# Mutating a nanobody against a plasmid maintenance system killer protein

The target is the plasmid maintenance system killer from Alphaproteobacteria: MREFQSFDRQGWKRLEILDAAMSLADLAGLPSNRLEALKGDRAGQYSVRINQQWRICFEWAASARGPSHVEIVDYH

The starting nanobody, numbered sequentially along its chain, is: QVQLQESGGGLVQAGGSLRLSCAASGSISKYPLAGWYRQAPGKQREFVAISFKRTMAYAGSVKGRFTISRDNAKNTVYLQMNSLEPEDTAVYYCNVATPDESYWGQGTQVTVSA

Predicted starting complex, target first:
């Protein structure tokens, strides 16, 4: 399965969590998110885990009340 | 129980734009997730974009070029496609969902010529 095809229950849960968050601290407070500050070509982005294969990558401006430039990405 | 019908596809030159519409036969306000997927010949259907409540998310290949939106008053989901490339050629399918149910449209063909 090379392409993201649909959302399973974990994907749905992660979307709800990301959508409800008002800060990075909200995301960091839930260990299952596996919140990560990304490096290299994605420096300045963060990710939360959907499952073993997929994660959600995004930016979070300092004063923002939600993520921006949200992308679904293959996990490496 | 909702029926979805996509429209707005067609032939367009590379660099061009199209706006796809997905008209629903009933209210879409009860479906928090709406999305667009595409399938090129010989490939699996792949994710393009979703709208989930206030959050929009995209595949990397279309981020910055495509914009999903929805208008619950018109029961319609949109996909604005800019800077189209030949690799965007596919049948585009609209989807709305809850955790327990999912409905798909019949698809609309988008063809991007070099």

All structures and changes in binding described here are computed predictions, and none has been measured.

## Round 1: A57H and Y58I

What happens when two neighbours in the nanobody's CDR2 loop change together?

Result: The pair is predicted to be very damaging. A57 normally rests against target V70 and I72, while Y58 hydrogen-bonds to both, backbone to backbone. The variant has no reliable bound structure, perhaps because histidine crowds this close pairing. As in any round that brings no improvement, the mutations are dropped and the parent sequence stays.

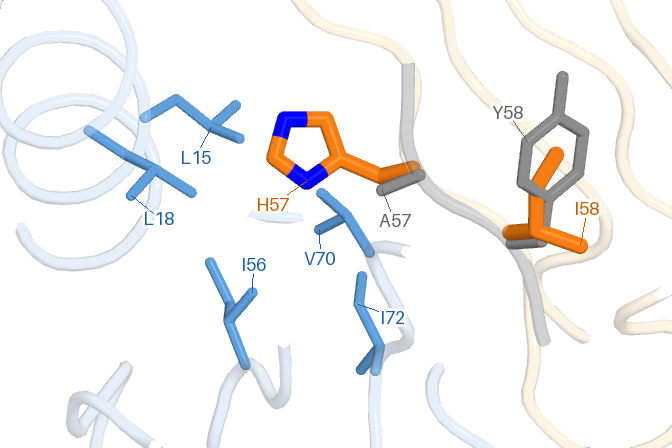
A57H and Y58I near target V70 and I72, with old side chains gray, new ones orange and target residues blue. These views use one predicted model apiece and draw its polar contacts as dashes; some don't hold up in repeat predictions, and the text doesn't count them.

## Round 2: F52N and T55N

How do two asparagines fare in CDR2?

Result: Affinity is expected to fall sharply. In the parent sequence, F52 lies across target W12, L15, E16 and D19, and T55 hydrogen-bonds to D19. The model cannot place the variant with confidence. Asparagine is probably a poor cover for the nonpolar W12 and L15.

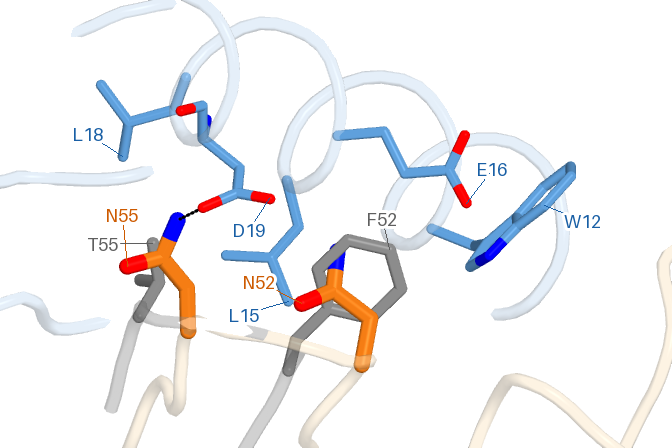
F52N and T55N beside target W12, L15, E16 and D19.

## Round 3: R54H and A97V

What about histidine in CDR2 and valine in CDR3?

Result: The predicted effect is negative. R54 hydrogen-bonds to the backbone of target D19, A21 and R65. Histidine loses those bonds and keeps only the one from its own backbone to D19, likely for lack of reach. Position 97 only grazes target W12, before and after.

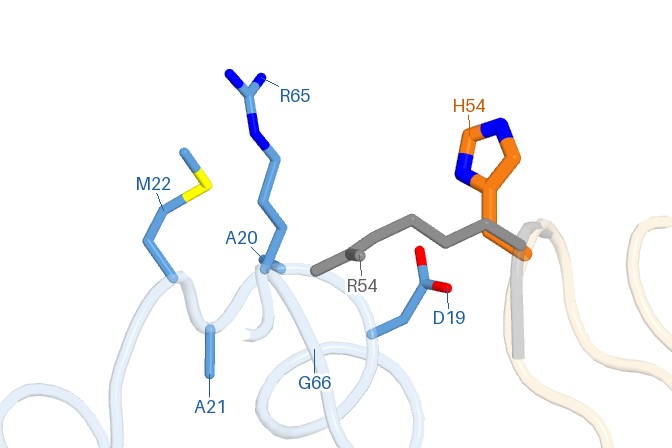
R54H with target D19, A21 and R65.

## Round 4: F52R and P99D

Can charged residues serve at these CDR2 and CDR3 positions?

Result: This variant is far less likely to bind, by the model, and no dependable complex emerges. F52 and P99 both sit against target W12. Arginine might suit the nearby target acids E16 and D19, but surrounding a tryptophan with charges plausibly costs more than it returns.

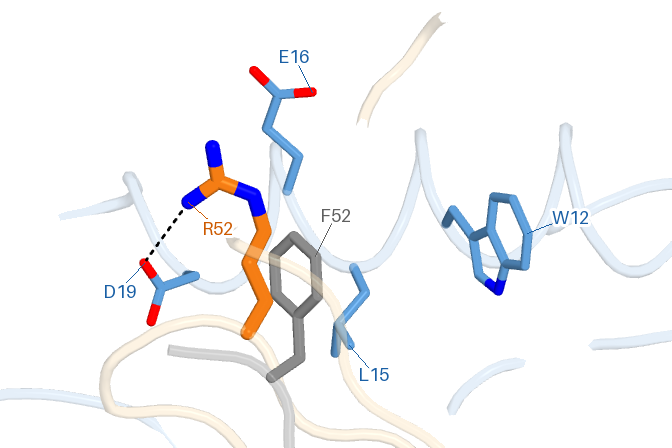
F52R near target W12, L15, E16 and D19.

## Round 5: R54F and A97L

What do larger hydrophobic groups do at 54 and 97?

Result: They are predicted to be harmful. F54 still leans on target D19 and keeps its backbone bond, but its ring cannot donate arginine's hydrogen bonds. L97 hardly meets target W12, though the nanobody's L33 gains contact with target L15. Together with round 3, this suggests that arginine's bonds matter.

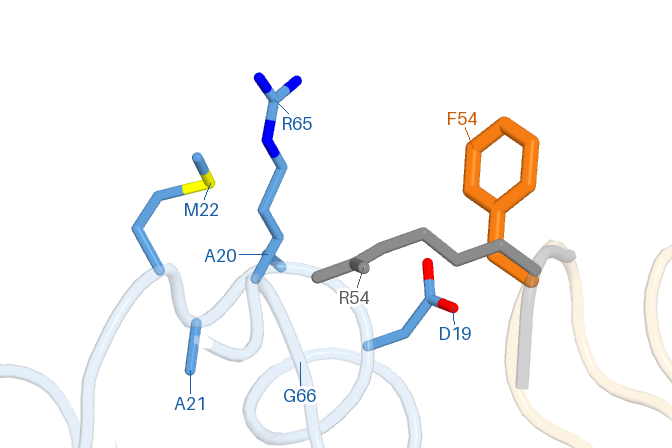
R54F among target D19, A21 and R65.

## Round 6: L33D and P99D

Is there a place for aspartate in CDR1 and CDR3?

Result: The mutations are expected to reduce affinity greatly. L33 ordinarily nestles against target F7 and W12, and P99 against W12. The variant's placement is uncertain, but burying carboxylates against aromatic rings would strip them of water with little compensation.

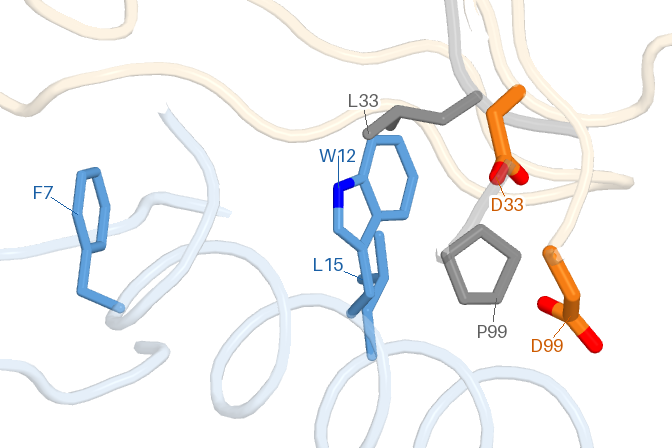
L33D and P99D by target F7, W12 and L15.

## Round 7: F52L and K53L

How does the target receive two adjacent leucines in CDR2?

Result: The predicted effect is strongly negative. L52 keeps target W12 and E16 but loses L15 and D19, while L53 touches D19 as lysine did. The nanobody's R54 also loses its bonds to target A21 and R65, so the loop may be seated less well.

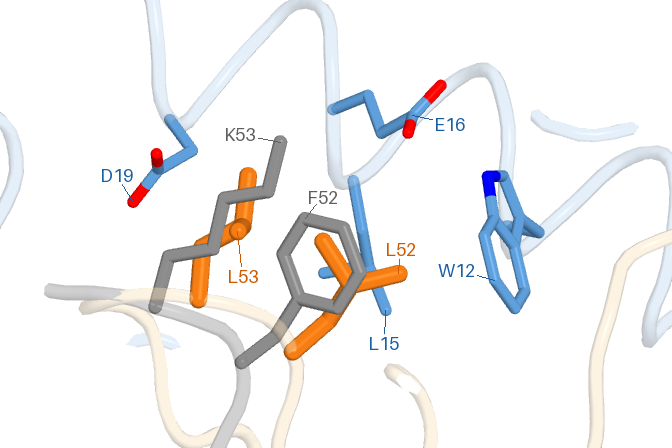
F52L and K53L facing target W12, L15, E16 and D19.

## Round 8: L33I and A57G

What follows from rebranching one side chain and removing another?

Result: Binding becomes much less likely, by the model, with no trustworthy structure to inspect. Isoleucine branches closer to the backbone than leucine and may fit target F7 and W12 poorly. Glycine removes the methyl group that met target V70 and I72. Either could be responsible.

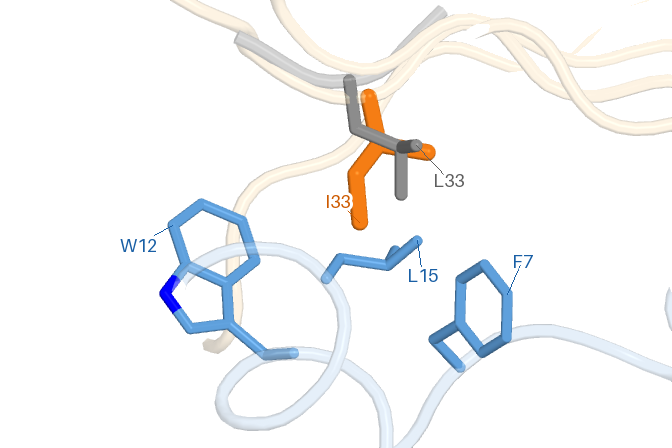
L33I near target F7, W12 and L15.

## Round 9: I50L and F52L

What if the two leucines go at 50 and 52?

Result: This pair is predicted to be advantageous. Position 50 keeps target L15 and trades F7 for S6. L52 gives up target D19 but holds W12, L15 and E16, so the nonpolar surface stays covered. F52L also appeared in round 7, which suggests that its companion mutation matters. Both are carried forward as the new parent sequence.

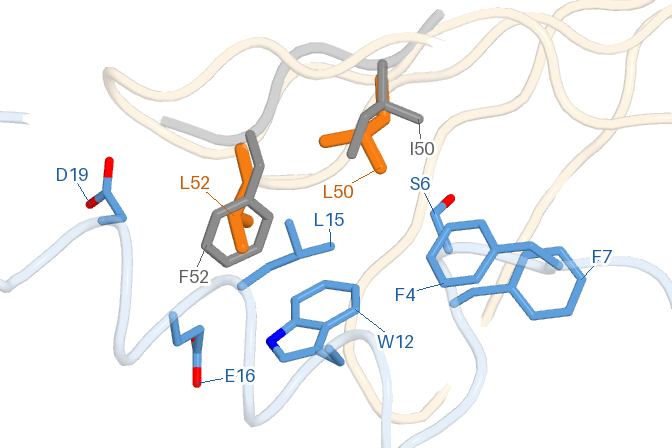
I50L and F52L with target S6, F7, W12, L15 and E16.

## Round 10: L33I and T98Y

How does isoleucine at 33 fare alongside tyrosine in CDR3?

Result: A large loss of affinity is predicted. L33 reaches target S6, F7 and W12, whereas I33 reaches only W12. T98 brushed W12, and tyrosine finds no lasting partner. Despite some new contacts, the nanobody's L50 loses target L15 and its L52 loses W12 and E16. As in round 8, leucine's shape may matter at 33.

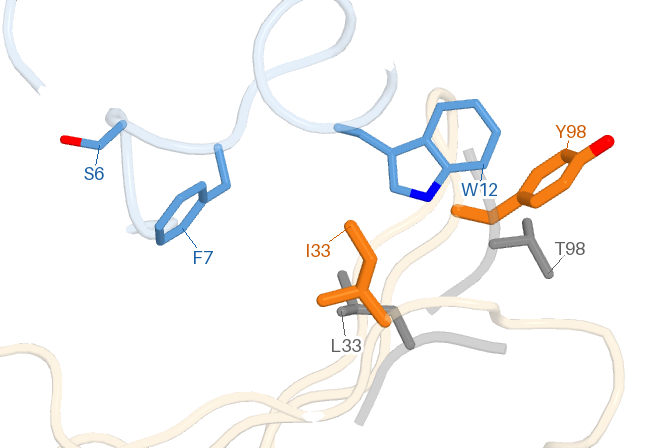
L33I and T98Y beside target S6, F7 and W12.

## Round 11: L33T and T55Y

What about threonine at 33 and an aromatic ring at 55?

Result: The combination is predicted to be very harmful, and the model settles on no convincing complex. Threonine offers target F7 and W12 less nonpolar surface than leucine does. Tyrosine may be too bulky for the spot where T55 meets target D19.

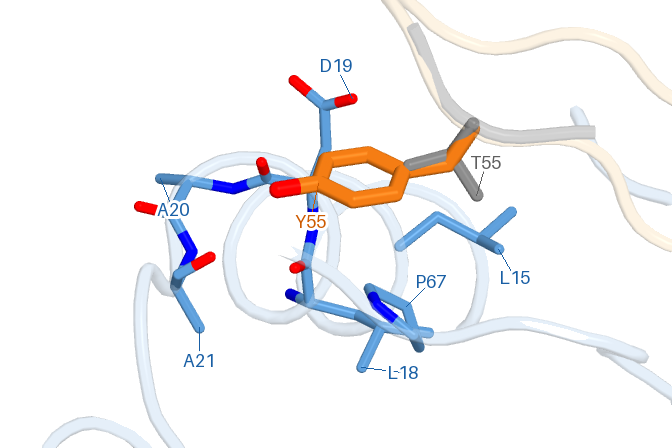
T55Y laid onto the parent sequence's pose, near target L18, D19 and P67.

## Round 12: L52N and Y58G

Can CDR2 take an asparagine and a glycine?

Result: Affinity is expected to drop steeply, and the binding position is unresolved. Asparagine again replaces a hydrophobic residue facing target W12 and L15. Glycine could still form Y58's backbone bonds to target V70 and I72, but its flexibility may loosen that strand.

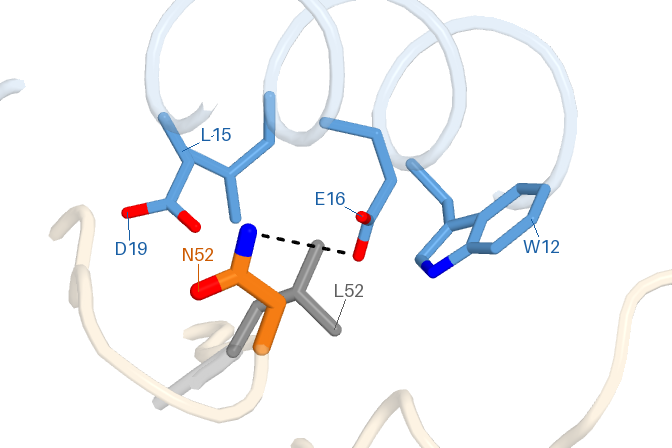
L52N against target W12, L15, E16 and D19.

## Round 13: R54K and T55R

What do lysine and arginine offer beside the target's acidic D19?

Result: They are predicted to be severely damaging. No reliable structure replaces the one in which R54 and T55 both bond to target D19. Charge alone seems insufficient: lysine lacks arginine's broad fan of hydrogen-bond donors, and arginine may be too long at 55.

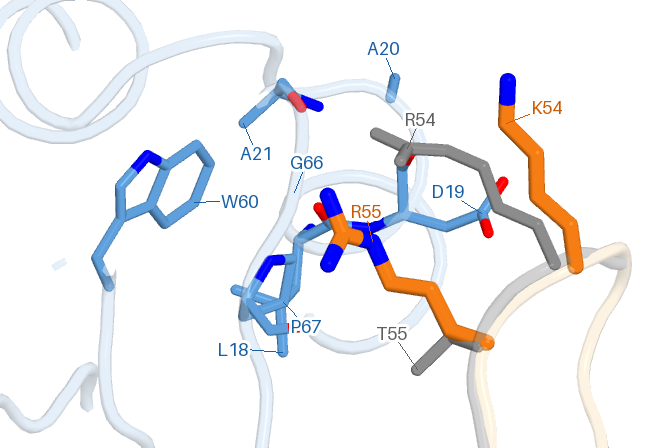
R54K and T55R laid onto the parent sequence's pose, near target L18, D19 and A21.

## Round 14: Y58P and P99A

What happens when CDR2 gains a proline and CDR3 loses one?

Result: The nanobody is much less likely to bind, by the model. Proline has no backbone NH, and position 58 keeps its bond to target I72 but loses the one to V70. A99 no longer holds target W12. The nanobody shifts, gaining some contacts while its L33 leaves target F7 and its L52 leaves W12.

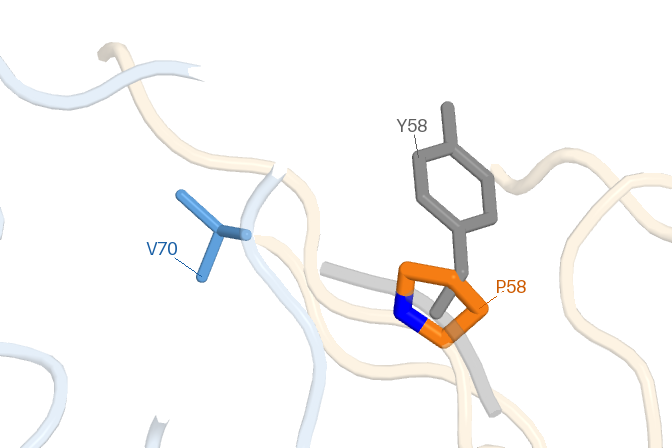
Y58P next to target V70.

## Round 15: K53D and Y58F

How do a charge reversal and a missing hydroxyl play out?

Result: The predicted effect is large and negative. K53 lay against target D19, so aspartate brings two negative charges together. F58 preserves both backbone bonds to target V70 and I72, and the nanobody's Y37 gains contact with target S6. Repulsion is the likelier culprit, though neither mutation is tested alone.

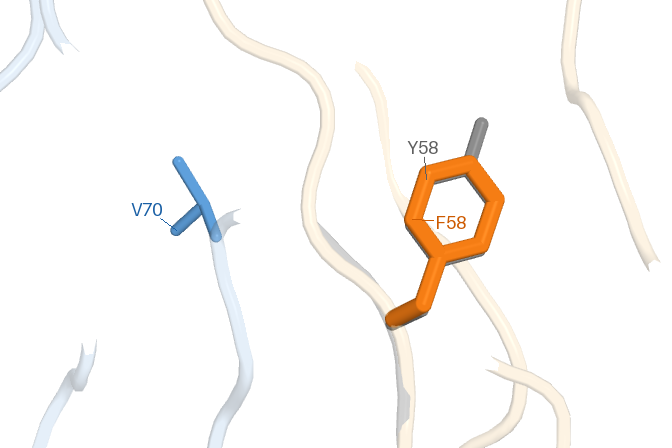
Y58F alongside target V70.

## Round 16: M56F and Y58R

Does it matter which side chains run alongside target V70?

Result: These two are expected to reduce affinity substantially. Local contacts do not explain it: position 56 still skims V70, and R58 keeps both backbone bonds. Farther away, the nanobody's L33 loses target F7, and its L52 swaps W12 and E16 for D19, hinting at poorer seating.

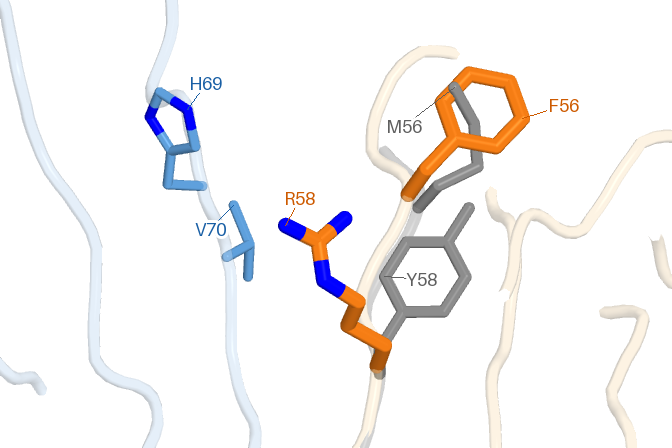
M56F and Y58R by target H69 and V70.

## Round 17: K53G and T55I

What comes of removing two polar side chains near target D19?

Result: The pair is expected to enhance affinity. I55 gives up threonine's hydrogen bonds but fits against target L18 and P67 as well as D19, while G53 only brushes D19. The nanobody's L52 exchanges target L15 for D19, its N95 gains target F7, and its D100 loses a salt bridge to target R9. Added hydrophobic contact plausibly outweighs the losses, though the credit cannot be divided. Both mutations join the parent sequence.

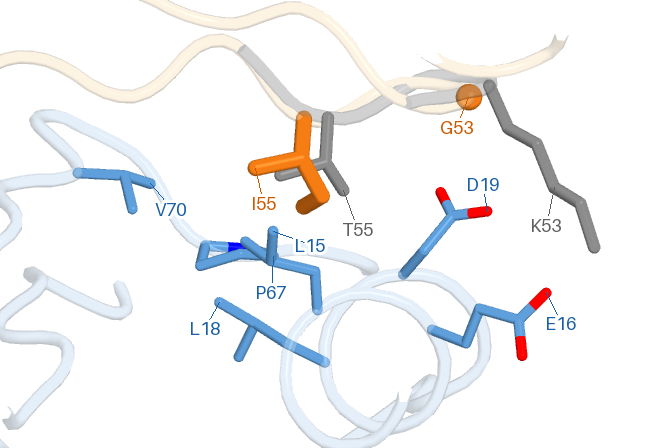
K53G and T55I with target L18, D19 and P67.

## Round 18: L50Y and S102A

How do tyrosine in CDR2 and alanine in CDR3 compare with the parent sequence?

Result: They are predicted to be highly damaging. Y50 keeps target L15, reaches I72 and hydrogen-bonds to D8, but loses F4. A102 gives up serine's contact with target F7. Framework residues F47 and Y37 lose their contact with target F4 and bond to S6, respectively, suggesting that the larger ring disturbs its surroundings.

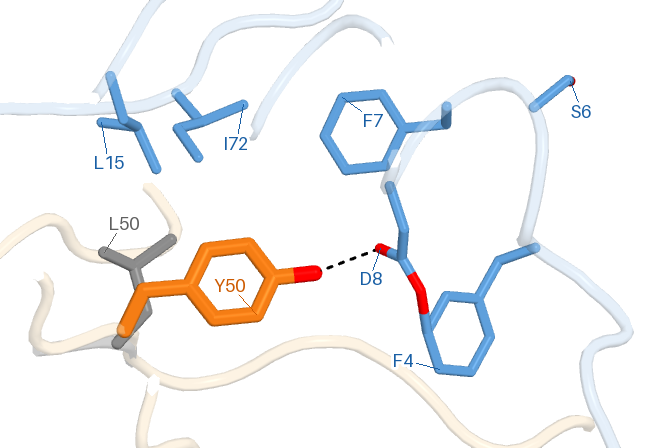
L50Y among target F4, S6, D8, L15 and I72.

## What the target wants

The best design comes from round 17 and carries I50L, F52L, K53G and T55I. It has a confidently modelled interface and is predicted to bind far better than the starting nanobody.

Its sequence is: QVQLQESGGGLVQAGGSLRLSCAASGSISKYPLAGWYRQAPGKQREFVALSLGRIMAYAGSVKGRFTISRDNAKNTVYLQMNSLEPEDTAVYYCNVATPDESYWGQGTQVTVSA

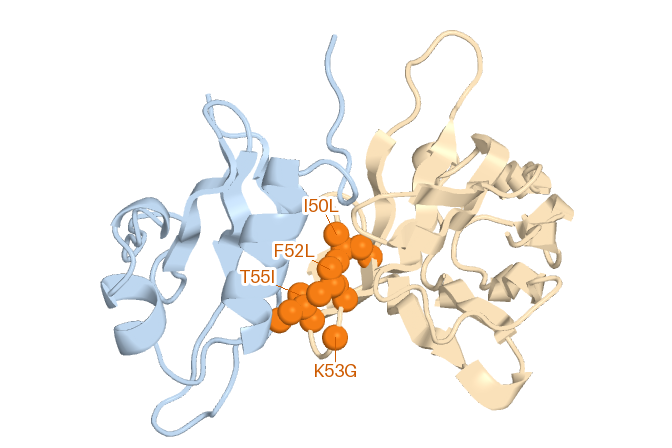
The final complex, with the target pale blue, the nanobody pale orange and side chains that differ from the start as orange spheres.

Every round changes two residues, so preferences at single positions are inferences. The predictions favor nonpolar cover for target W12, supplied by the nanobody's P32, L33, L52 and P99, and for target F4 and L15, supplied by F47 and L50. Leucine suits 33, 50 and 52. Framework Y37 adds hydrogen bonds to target S6, while N95, S102 and W104 meet target F7.

Around target D19, the model favors arginine at 54, which forms a salt bridge and several hydrogen bonds, flanked by glycine at 53 and isoleucine at 55. Along target V70 and I72, it favors a small alanine at 57 and the backbone pairing of Y58, with framework K63 forming a salt bridge to target E71.

The predictions argue against polar or charged replacements facing target W12, branching near the backbone at 33, an acid at 53, bulky groups at 50 or 55, and replacing R54 or Y58.